Substitutions in an antibody Fv against a Thalassomonas DUF2249 protein

The target is a DUF2249 domain-containing protein from Thalassomonas, or possibly one domain of it: MDEIYLDVSELAPPDPMSKILMALAELQAGQYLRVAHSREPVPLYEKLQPAGWGYSCQVNSPDAANQGAENPNTAIRYFIYIYRLAEQDRLLDYLLATDKARL

The starting Fv, numbered sequentially along each chain, is: VH: EVKLVESGGGLGQPGGSLRLSCATSGFTFDDYWMNWARQPPGKALEWLGFIAGEDYDDTTEYSASVKGRFTISRDNSQGILYLQMNTLRAEDSATYYCARTDKQYIQYWGQGTSVTVSS VL: DVLMTQTPLSLPVSLGDQASISCRFSQSVLYLNGINLIEWYLQKSGQSPKLLIYKASNRASGVPDRFSGSGSGTDFTLKISRVEAEDLGVYYCFQSLHRRSTFGGGTKLEIK

The two are predicted to dock like this:
Amino acid sequence: MDEIYLDVSELAPPDPMSKILMALAELQAGQYLRVAHSREPVPLYEKLQPAGWGYSCQVNSPDAANQGAENPNTAIRYFIYIYRLAEQDRLLDYLLATDKARL
Amino acid sequence: EVKLVESGGGLGQPGGSLRLSCATSGFTFDDYWMNWARQPPGKALEWLGFIAGEDYDDTTEYSASVKGRFTISRDNSQGILYLQMNTLRAEDSATYYCARTDKQYIQYWGQGTSVTVSS
Amino acid sequence: DVLMTQTPLSLPVSLGDQASISCRFSQSVLYLNGINLIEWYLQKSGQSPKLLIYKASNRASGVPDRFSGSGSGTDFTLKISRVEAEDLGVYYCFQSLHRRSTFGGGTKLEIK
Repeated sequence: MDEIYLDVSELAPPDPMSKILMALAELQAGQYLRVAHSREPVPLYEKLQPAGWGYSCQVNSPDAANQGAENPNTAIRYFIYIYRLAEQDRLLDYLLATDKARL
Repeated sequence: EVKLVESGGGLGQPGGSLRLSCATSGFTFDDYWMNWARQPPGKALEWLGFIAGEDYDDTTEYSASVKGRFTISRDNSQGILYLQMNTLRAEDSATYYCARTDKQYIQYWGQGTSVTVSS
Repeated sequence: DVLMTQTPLSLPVSLGDQASISCRFSQSVLYLNGINLIEWYLQKSGQSPKLLIYKASNRASGVPDRFSGSGSGTDFTLKISRVEAEDLGVYYCFQSLHRRSTFGGGTKLEIK
């Protein structure tokens, strides 16, 4: 599998949504999208699931409850993985085989 | 019917070597990730490592306890999984299991083969 | 490395009791699409482990519905609603978060 990386973390709405959807329209079989974002794109999920896309949103920062805020100068707060649901098992195997599961 | 049968266990010497085999049948061996685990007498199960399927060039990973001493390999033409155990230690005394991963979880286990490393 | 704590180590019960076994991790086992890569196994005396639950909450084929798995992230539970004699043995949780998997220390379910 091949990762397509997209950083929309410094873009204002609606540009993050538009750029993600354009990237998905061009995404080939065996590719998945990794998106760096400043916010969790909850409205995006309503479009993804009916169209056969799986997703996972992961927080970029470690838990800061006992340590204070992480570097406030980074706009990347979230990584969103977007992939074809039919390829979910293949993607999991790929991430485990290549040690890319550590985010 | 999926079958996994371990063999090659027995008595080993400290600093010596042993090679375990896991004969498989009833599935397309090349496609499946395989695991080794062990259980010392009266103790918990310990995962030792995996070997990925052919699509991932049989890549391996090991637990810290055996990395550098044990090697997992596979003969995809014969459907046999191997564990090469070098630099044996007394704490390597255990029942050794081979196991098949199905969709990121281990579904099938062999019966195990016993290894005893005398001091 | 993921640190794992399975509790209790021994769980004495009467037949028909509910039993509950816990696994806690130092790091999340959450993966893609909310998938938690944790399994539960039962090992009866003299036998190989048998899969009960995969991906935290899915029963393996042939596993009775009195077994249930729950939890997310770092805290996971196996419940047996009504313990039967065939349920006795040692239970293990197992994680495959990164490439290096680990078993819990085990919980011996036994008659008090």

All structures and binding effects here are computed, not measured, and may be mistaken.

The first step combines heavy W33L with light L32F and H98R. Heavy W33 rests against target D93, L96 and A97, light L32 meets target Y83, L91, L92 and L95, and light H98 grazes target L96. This form is predicted to perform worse than the starting design, which remains the parent. No reliable binding geometry emerges, so contacts cannot explain the loss.

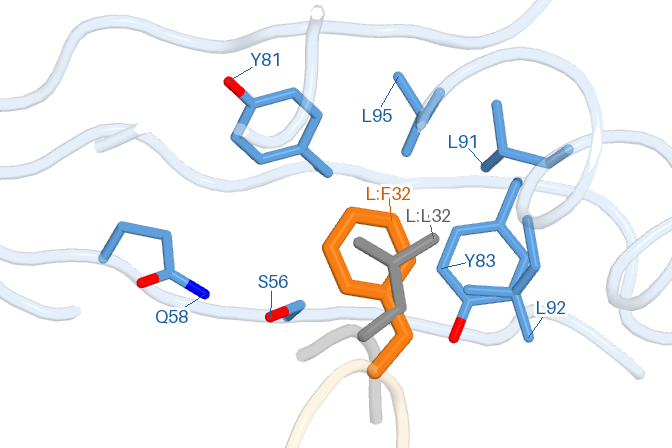
Light L32F near target Y83, L91, L92 and L95, with the old side chain gray, the new one orange and target residues blue. These views use one predicted model apiece and draw its polar contacts as dashes; a bond that most other predictions lack is treated as absent in the text.

Next come heavy D55E and Y56F with light Y31L. Heavy D55 has no stable partner, while heavy Y56 lies against target D93, Y94 and A97 and hydrogen-bonds to the backbone of target R90 and Y94. Light Y31 touches target L92, L95 and A101, and its backbone bonds to target S56. The predicted effect on binding is favorable, and this becomes the parent. Heavy E55 forms a salt bridge with target R90, plausibly thanks to its extra methylene. Heavy F56 keeps the ring contacts without the hydrogen bonds, and light L31 meets target L92, A101 and L103.

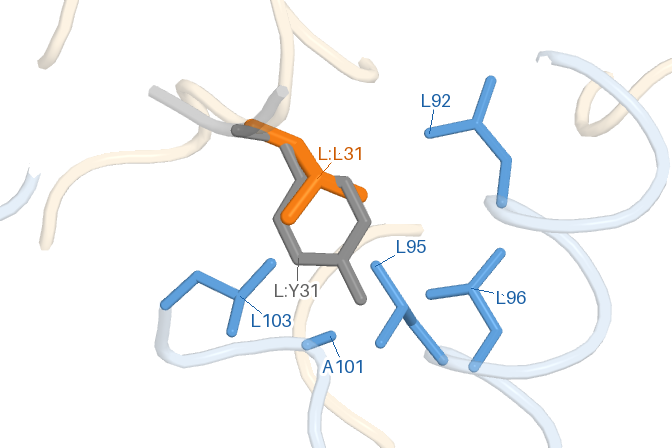
Light Y31L with target L92, L95, A101 and L103.

Heavy F56R and Q104W are then paired with the reversion light L31Y. Heavy F56 and light L31 sit as just described, and heavy Q104 hydrogen-bonds to target D93 and the D89 backbone while touching L92 and L96. In this variant, the modelled interaction is weakened. The Fv shifts, heavy R56 moves toward target T98, light Y31 meets target L92, L95 and L96, and the bridge to target R90 breaks. Heavy W104 offers bulk but loses the hydrogen bonds, probably a poor trade beside target aspartates.

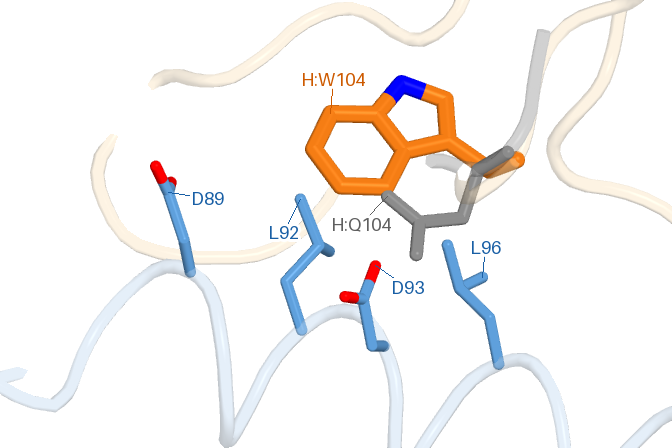
Heavy Q104W with target D89, L92, D93 and L96, the old binder overlaid on the new pose.

The following step makes heavy W33F and F56Y with light I38V. The heavy-chain rings share target D93 and A97, with heavy W33 also reaching target L96; light I38 makes no lasting contact. With these substitutions, engagement will likely be preserved, and the parent stays. Heavy F33 gives up target L96, heavy Y56 regains its backbone hydrogen bonds, and light V38 remains out of contact. Either aromatic seems acceptable at each heavy-chain site, unless opposing effects cancel.

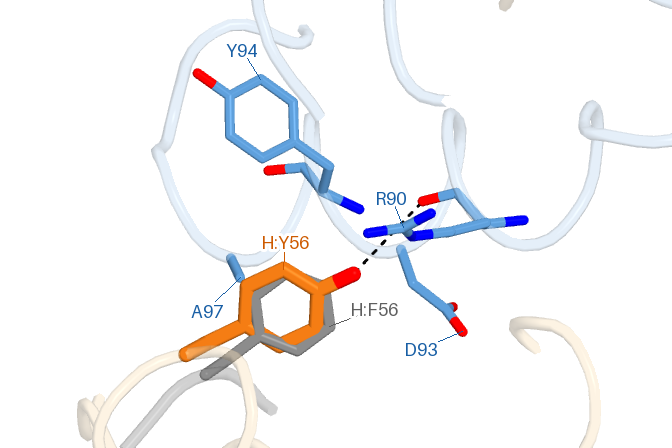
Heavy F56Y with target R90, D93, Y94 and A97.

Light N33M, L37V and S96R follow. Light N33 skims the target around Y83 and Q88, light L37 touches target L96, and light S96 lies at that leucine's edge. This form is expected to perform worse than the parent. Light M33 gains contacts with target Y83, Q88, L91, L92 and L95, but light V37 loses touch and light R96 adds nothing. The Fv shifts and heavy K103 loses a salt bridge with target D89, suggesting that a local gain comes at a cost elsewhere.

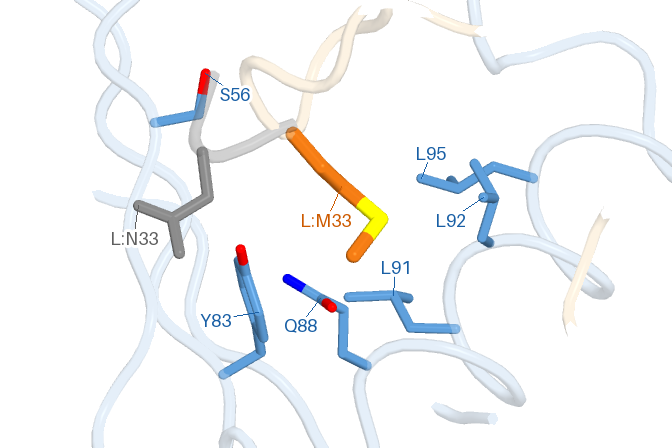
Light N33M with target Y83, Q88, L91, L92 and L95, the old binder overlaid on the new pose.

Heavy T59S is next combined with light L32F and L97Y. Heavy T59 grazes target A97, light L32 lies among target Y83, L91, L92, L95 and L103, and light L97 touches target A101. The computed effect is detrimental. Light F32 keeps most of its patch and adds target S56 and Y81, while heavy S59 stays marginal. Light Y97 loosens against target A101, so that ring may fit poorly, though nothing isolates it.

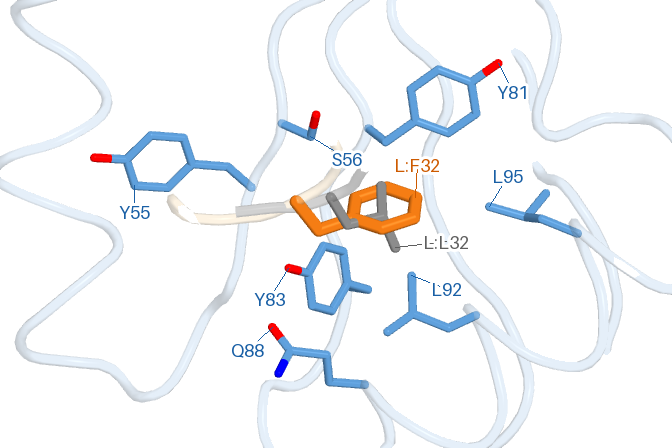
Light L32F with target S56, Y81, Y83, L92 and L95.

Another step joins heavy W33F and F50W with light R100P. Heavy W33 covers target D93, L96 and A97, whereas neither heavy F50 nor light R100 holds a contact. The predicted interaction is strengthened, making this the parent. Heavy F33 keeps target D93 and A97, and heavy W50 now reaches A97 too, as does heavy T59. The large and small rings may fit better in this order around the alanine's methyl group. Light P100 does not touch the target but could contribute by stiffening its loop.

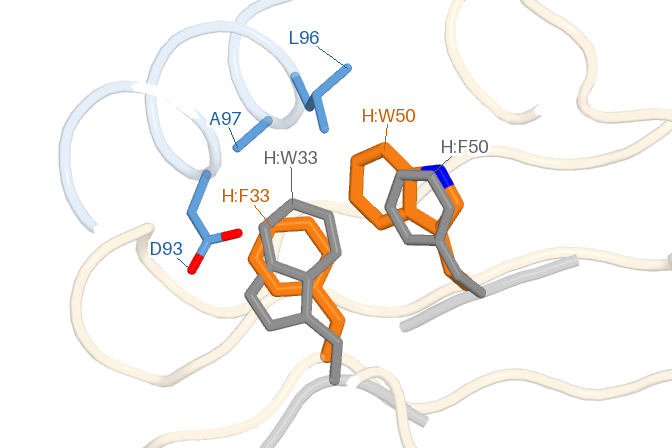
Heavy W33F and F50W with target D93, L96 and A97.

Then come heavy T59Y and light I35T, replacing a threonine against target A97 and an isoleucine that brushes target Q88 and L92. Engagement will likely be impaired. Heavy Y59 finds no additional partner, light T35 loses contact, and light L32 leaves target L91 and L92. The isoleucine may help support that light-chain loop.

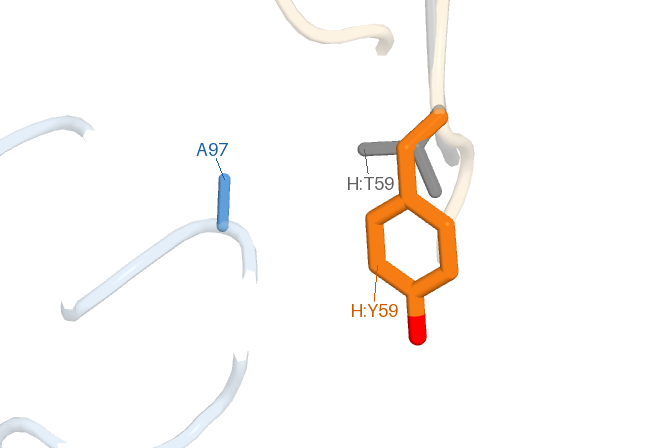
Heavy T59Y beside target A97.

Heavy F33L and light L97I alter the ring against target D93 and A97 and the leucine against target A101. This form is predicted to perform far worse than the parent. Heavy L33 holds no contact, light I97 only skims target L96 and A101, and heavy T59 loses target A97. Both substitutions remain hydrophobic, so reach and shape probably matter here.

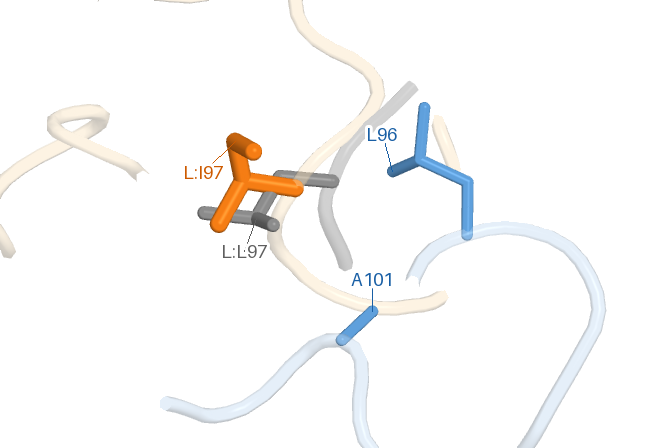
Light L97I with target L96 and A101.

The next pair is heavy K103Y and light L32P. The lysine forms a salt bridge with target D89, and the leucine now spans target S56, Y81, L91, L92 and L95. The modelled effect is unfavorable. Heavy Y103 touches target D89, R90 and D93 but cannot pair charges. Light P32 leaves the hydrophobic patch for target Q58 and L103, perhaps because proline is short and constrains the backbone.

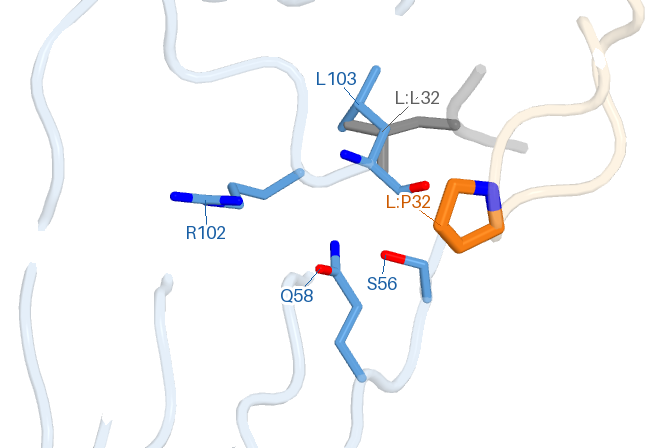
Light L32P with target S56, Q58 and L103, the old binder overlaid on the new pose.

Heavy F33Q, A52I and K103S change the ring on target D93 and A97, an alanine grazing target A97, and the lysine paired with target D89. The predicted interaction is greatly weakened. Heavy Q33 loses contact, heavy I52 gains nothing, and heavy S103 merely brushes target D93. The bridge from heavy E55 to target R90 also goes. Losing both the ring and the charge pairs is the likely cause.

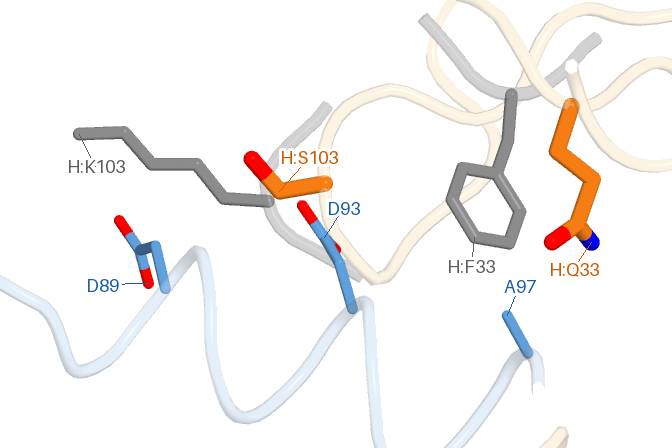
Heavy K103S and F33Q with target D89, D93 and A97.

Light L32R, S96G and R99G come next. Light L32 occupies its hydrophobic patch and light S96 skims target L96. Light R99 forms a salt bridge with target D99 and hydrogen-bonds to the backbone of target L96 and A97. Engagement is expected to suffer. The Fv docks differently, with light R32 pairing with target E10 and the glycine backbones bonding to target D15 and K19. Adding charge at the patch while removing an arginine anchor probably undermines the original site.

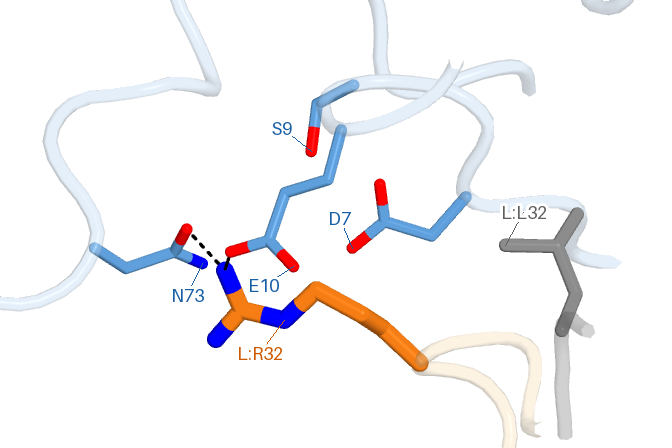
Light L32R with target D7, E10 and N73, the old binder overlaid on the new pose.

Heavy W50Y and E55N replace the tryptophan on target A97 and the glutamate paired with target R90. This form is computed to perform worse than the parent. Heavy Y50 only grazes target L96 and A97, and heavy N55 has no partner. Like the earlier phenylalanine and aspartate, these side chains may be too short, and asparagine also lacks the charge.

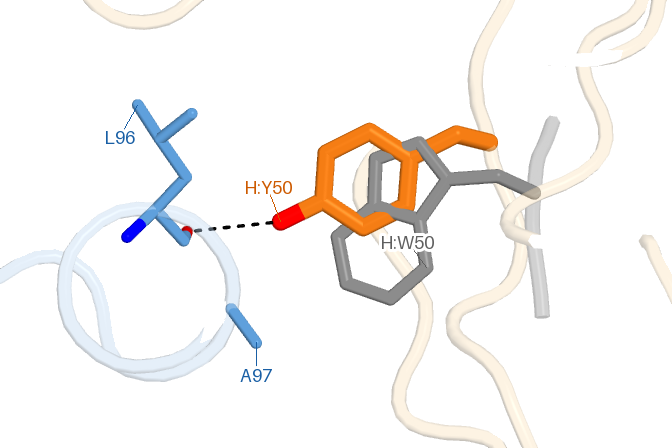
Heavy W50Y with target L96 and A97.

Heavy F56I and K103N are combined with light L32A, affecting the ring on target D93, Y94 and A97, the bridge to target D89, and the leucine against target L91, L92 and L95. The predicted effect is detrimental. Heavy I56 loses target D93, heavy N103 reduces the bridge to a hydrogen bond, and light A32 leaves the patch for target L103. The smaller side chains probably cover too little surface.

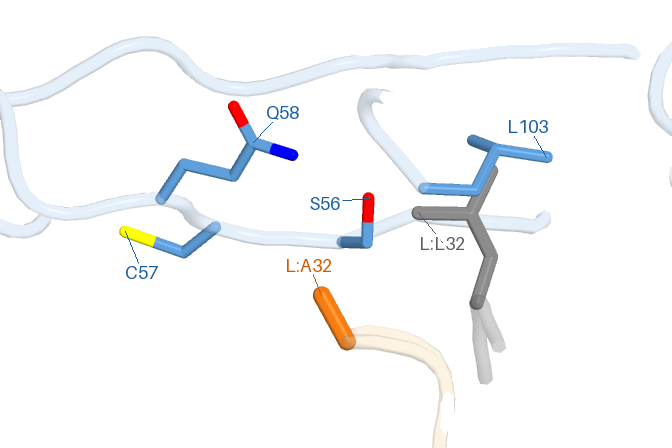
Light L32A with target S56, Q58 and L103, the old binder overlaid on the new pose.

Heavy F56L comes with light L32Y and L97M. The old residues center on target Y94, L92 and A101, respectively. The modelled interaction is weakened. Heavy L56 keeps the same partners, light Y32 adds backbone hydrogen bonds to target S56 and Q58 but loses L91, and light M97 adds target R102. Light N33 loses a hydrogen bond to target Q88, but overall the contacts do not explain the decline.

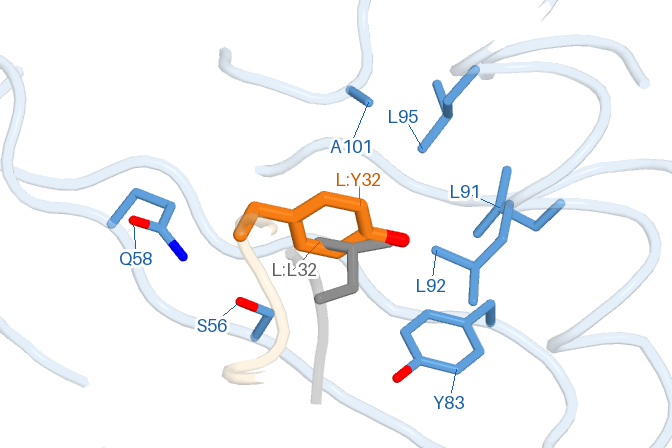
Light L32Y with target S56, Q58, L92 and L95.

Heavy G53S is then paired with light L32F. The glycine has no stable contact, and the leucine spans target S56, Y81, L91, L92 and L95. Engagement will likely be enhanced, and this becomes the parent. Light F32 meets target S56, Y81, Y83, L95 and A101, while its backbone bonds to S56 and A101. Light L30 also makes a backbone hydrogen bond with target L103. The ring seems to seat the loop between the target's strands and tail, although heavy S53 may help without touching. Light L32F appeared earlier in weaker variants, so its value may depend on the accompanying substitutions.

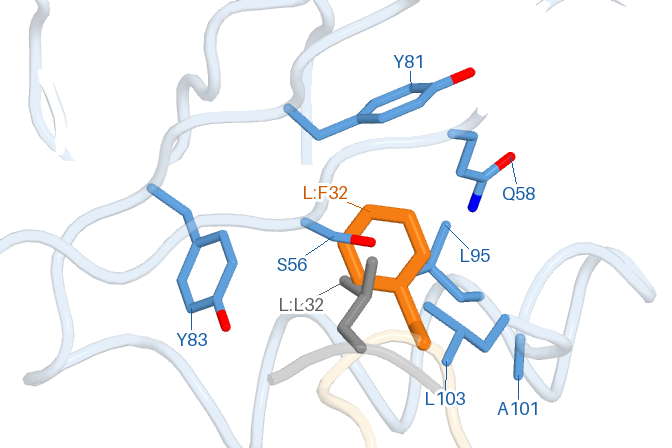
Light L32F with target S56, Y81, Y83, L95 and A101.

Heavy W50Y and light L97E replace the tryptophan on target A97 and the leucine now against target A101 and R102. This form is predicted to perform far worse than the parent. Heavy Y50 hydrogen-bonds to the target L96 backbone but loses A97. Light E97 only brushes target R102, forming no salt bridge, and light L30 releases target L103. Since heavy W50Y accompanied a milder loss earlier, an unpaired charge replacing a hydrophobic contact is a plausible added cost.

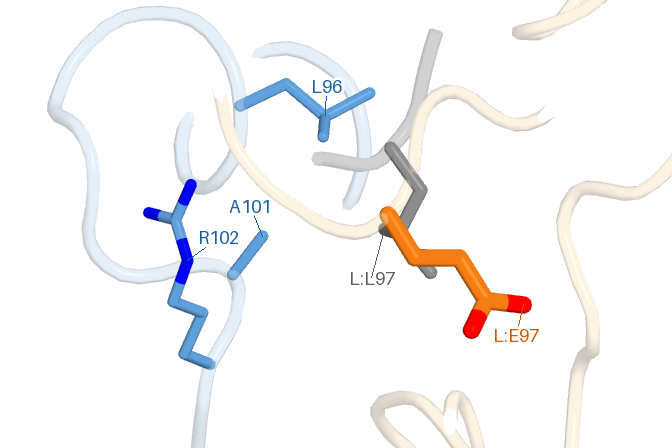
Light L97E with target L96, A101 and R102.

The best design carries heavy W33F, F50W, G53S, D55E and Y56F with light Y31L, L32F and R100P. It is predicted to bind far better than the start, with moderate confidence in the modelled interface: VH: EVKLVESGGGLGQPGGSLRLSCATSGFTFDDYFMNWARQPPGKALEWLGWIASEEFDDTTEYSASVKGRFTISRDNSQGILYLQMNTLRAEDSATYYCARTDKQYIQYWGQGTSVTVSS VL: DVLMTQTPLSLPVSLGDQASISCRFSQSVLLFNGINLIEWYLQKSGQSPKLLIYKASNRASGVPDRFSGSGSGTDFTLKISRVEAEDLGVYYCFQSLHRPSTFGGGTKLEIK

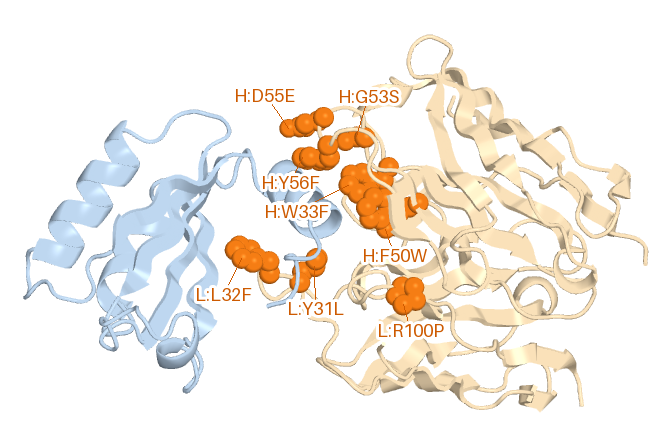
The final complex, with the target pale blue, the binder pale orange and side chains that differ from the start as orange spheres.

The predictions favor a binder that grips the target's C-terminal helix and tail, though every step changes several residues and individual preferences are inferred. Around target D93, Y94 and A97, they favor aromatic rings: phenylalanine at heavy 33, tryptophan at heavy 50, and phenylalanine or tyrosine at heavy 56. Complementary polar groups flank these, with heavy E55 at target R90, heavy K103 at target D89, heavy Q104 at target D89 and D93, and light R99 at target D99. On the light chain, they favor leucine at 31 against target L92, phenylalanine or leucine at 32 near target Y81 and L95, and leucine at 97 against target A101. They argue against nonaromatic residues at heavy 33 or 56, a smaller ring at heavy 50, removing the flanking charges, small or charged residues at light 32, and replacing light L97, even with its isomer isoleucine.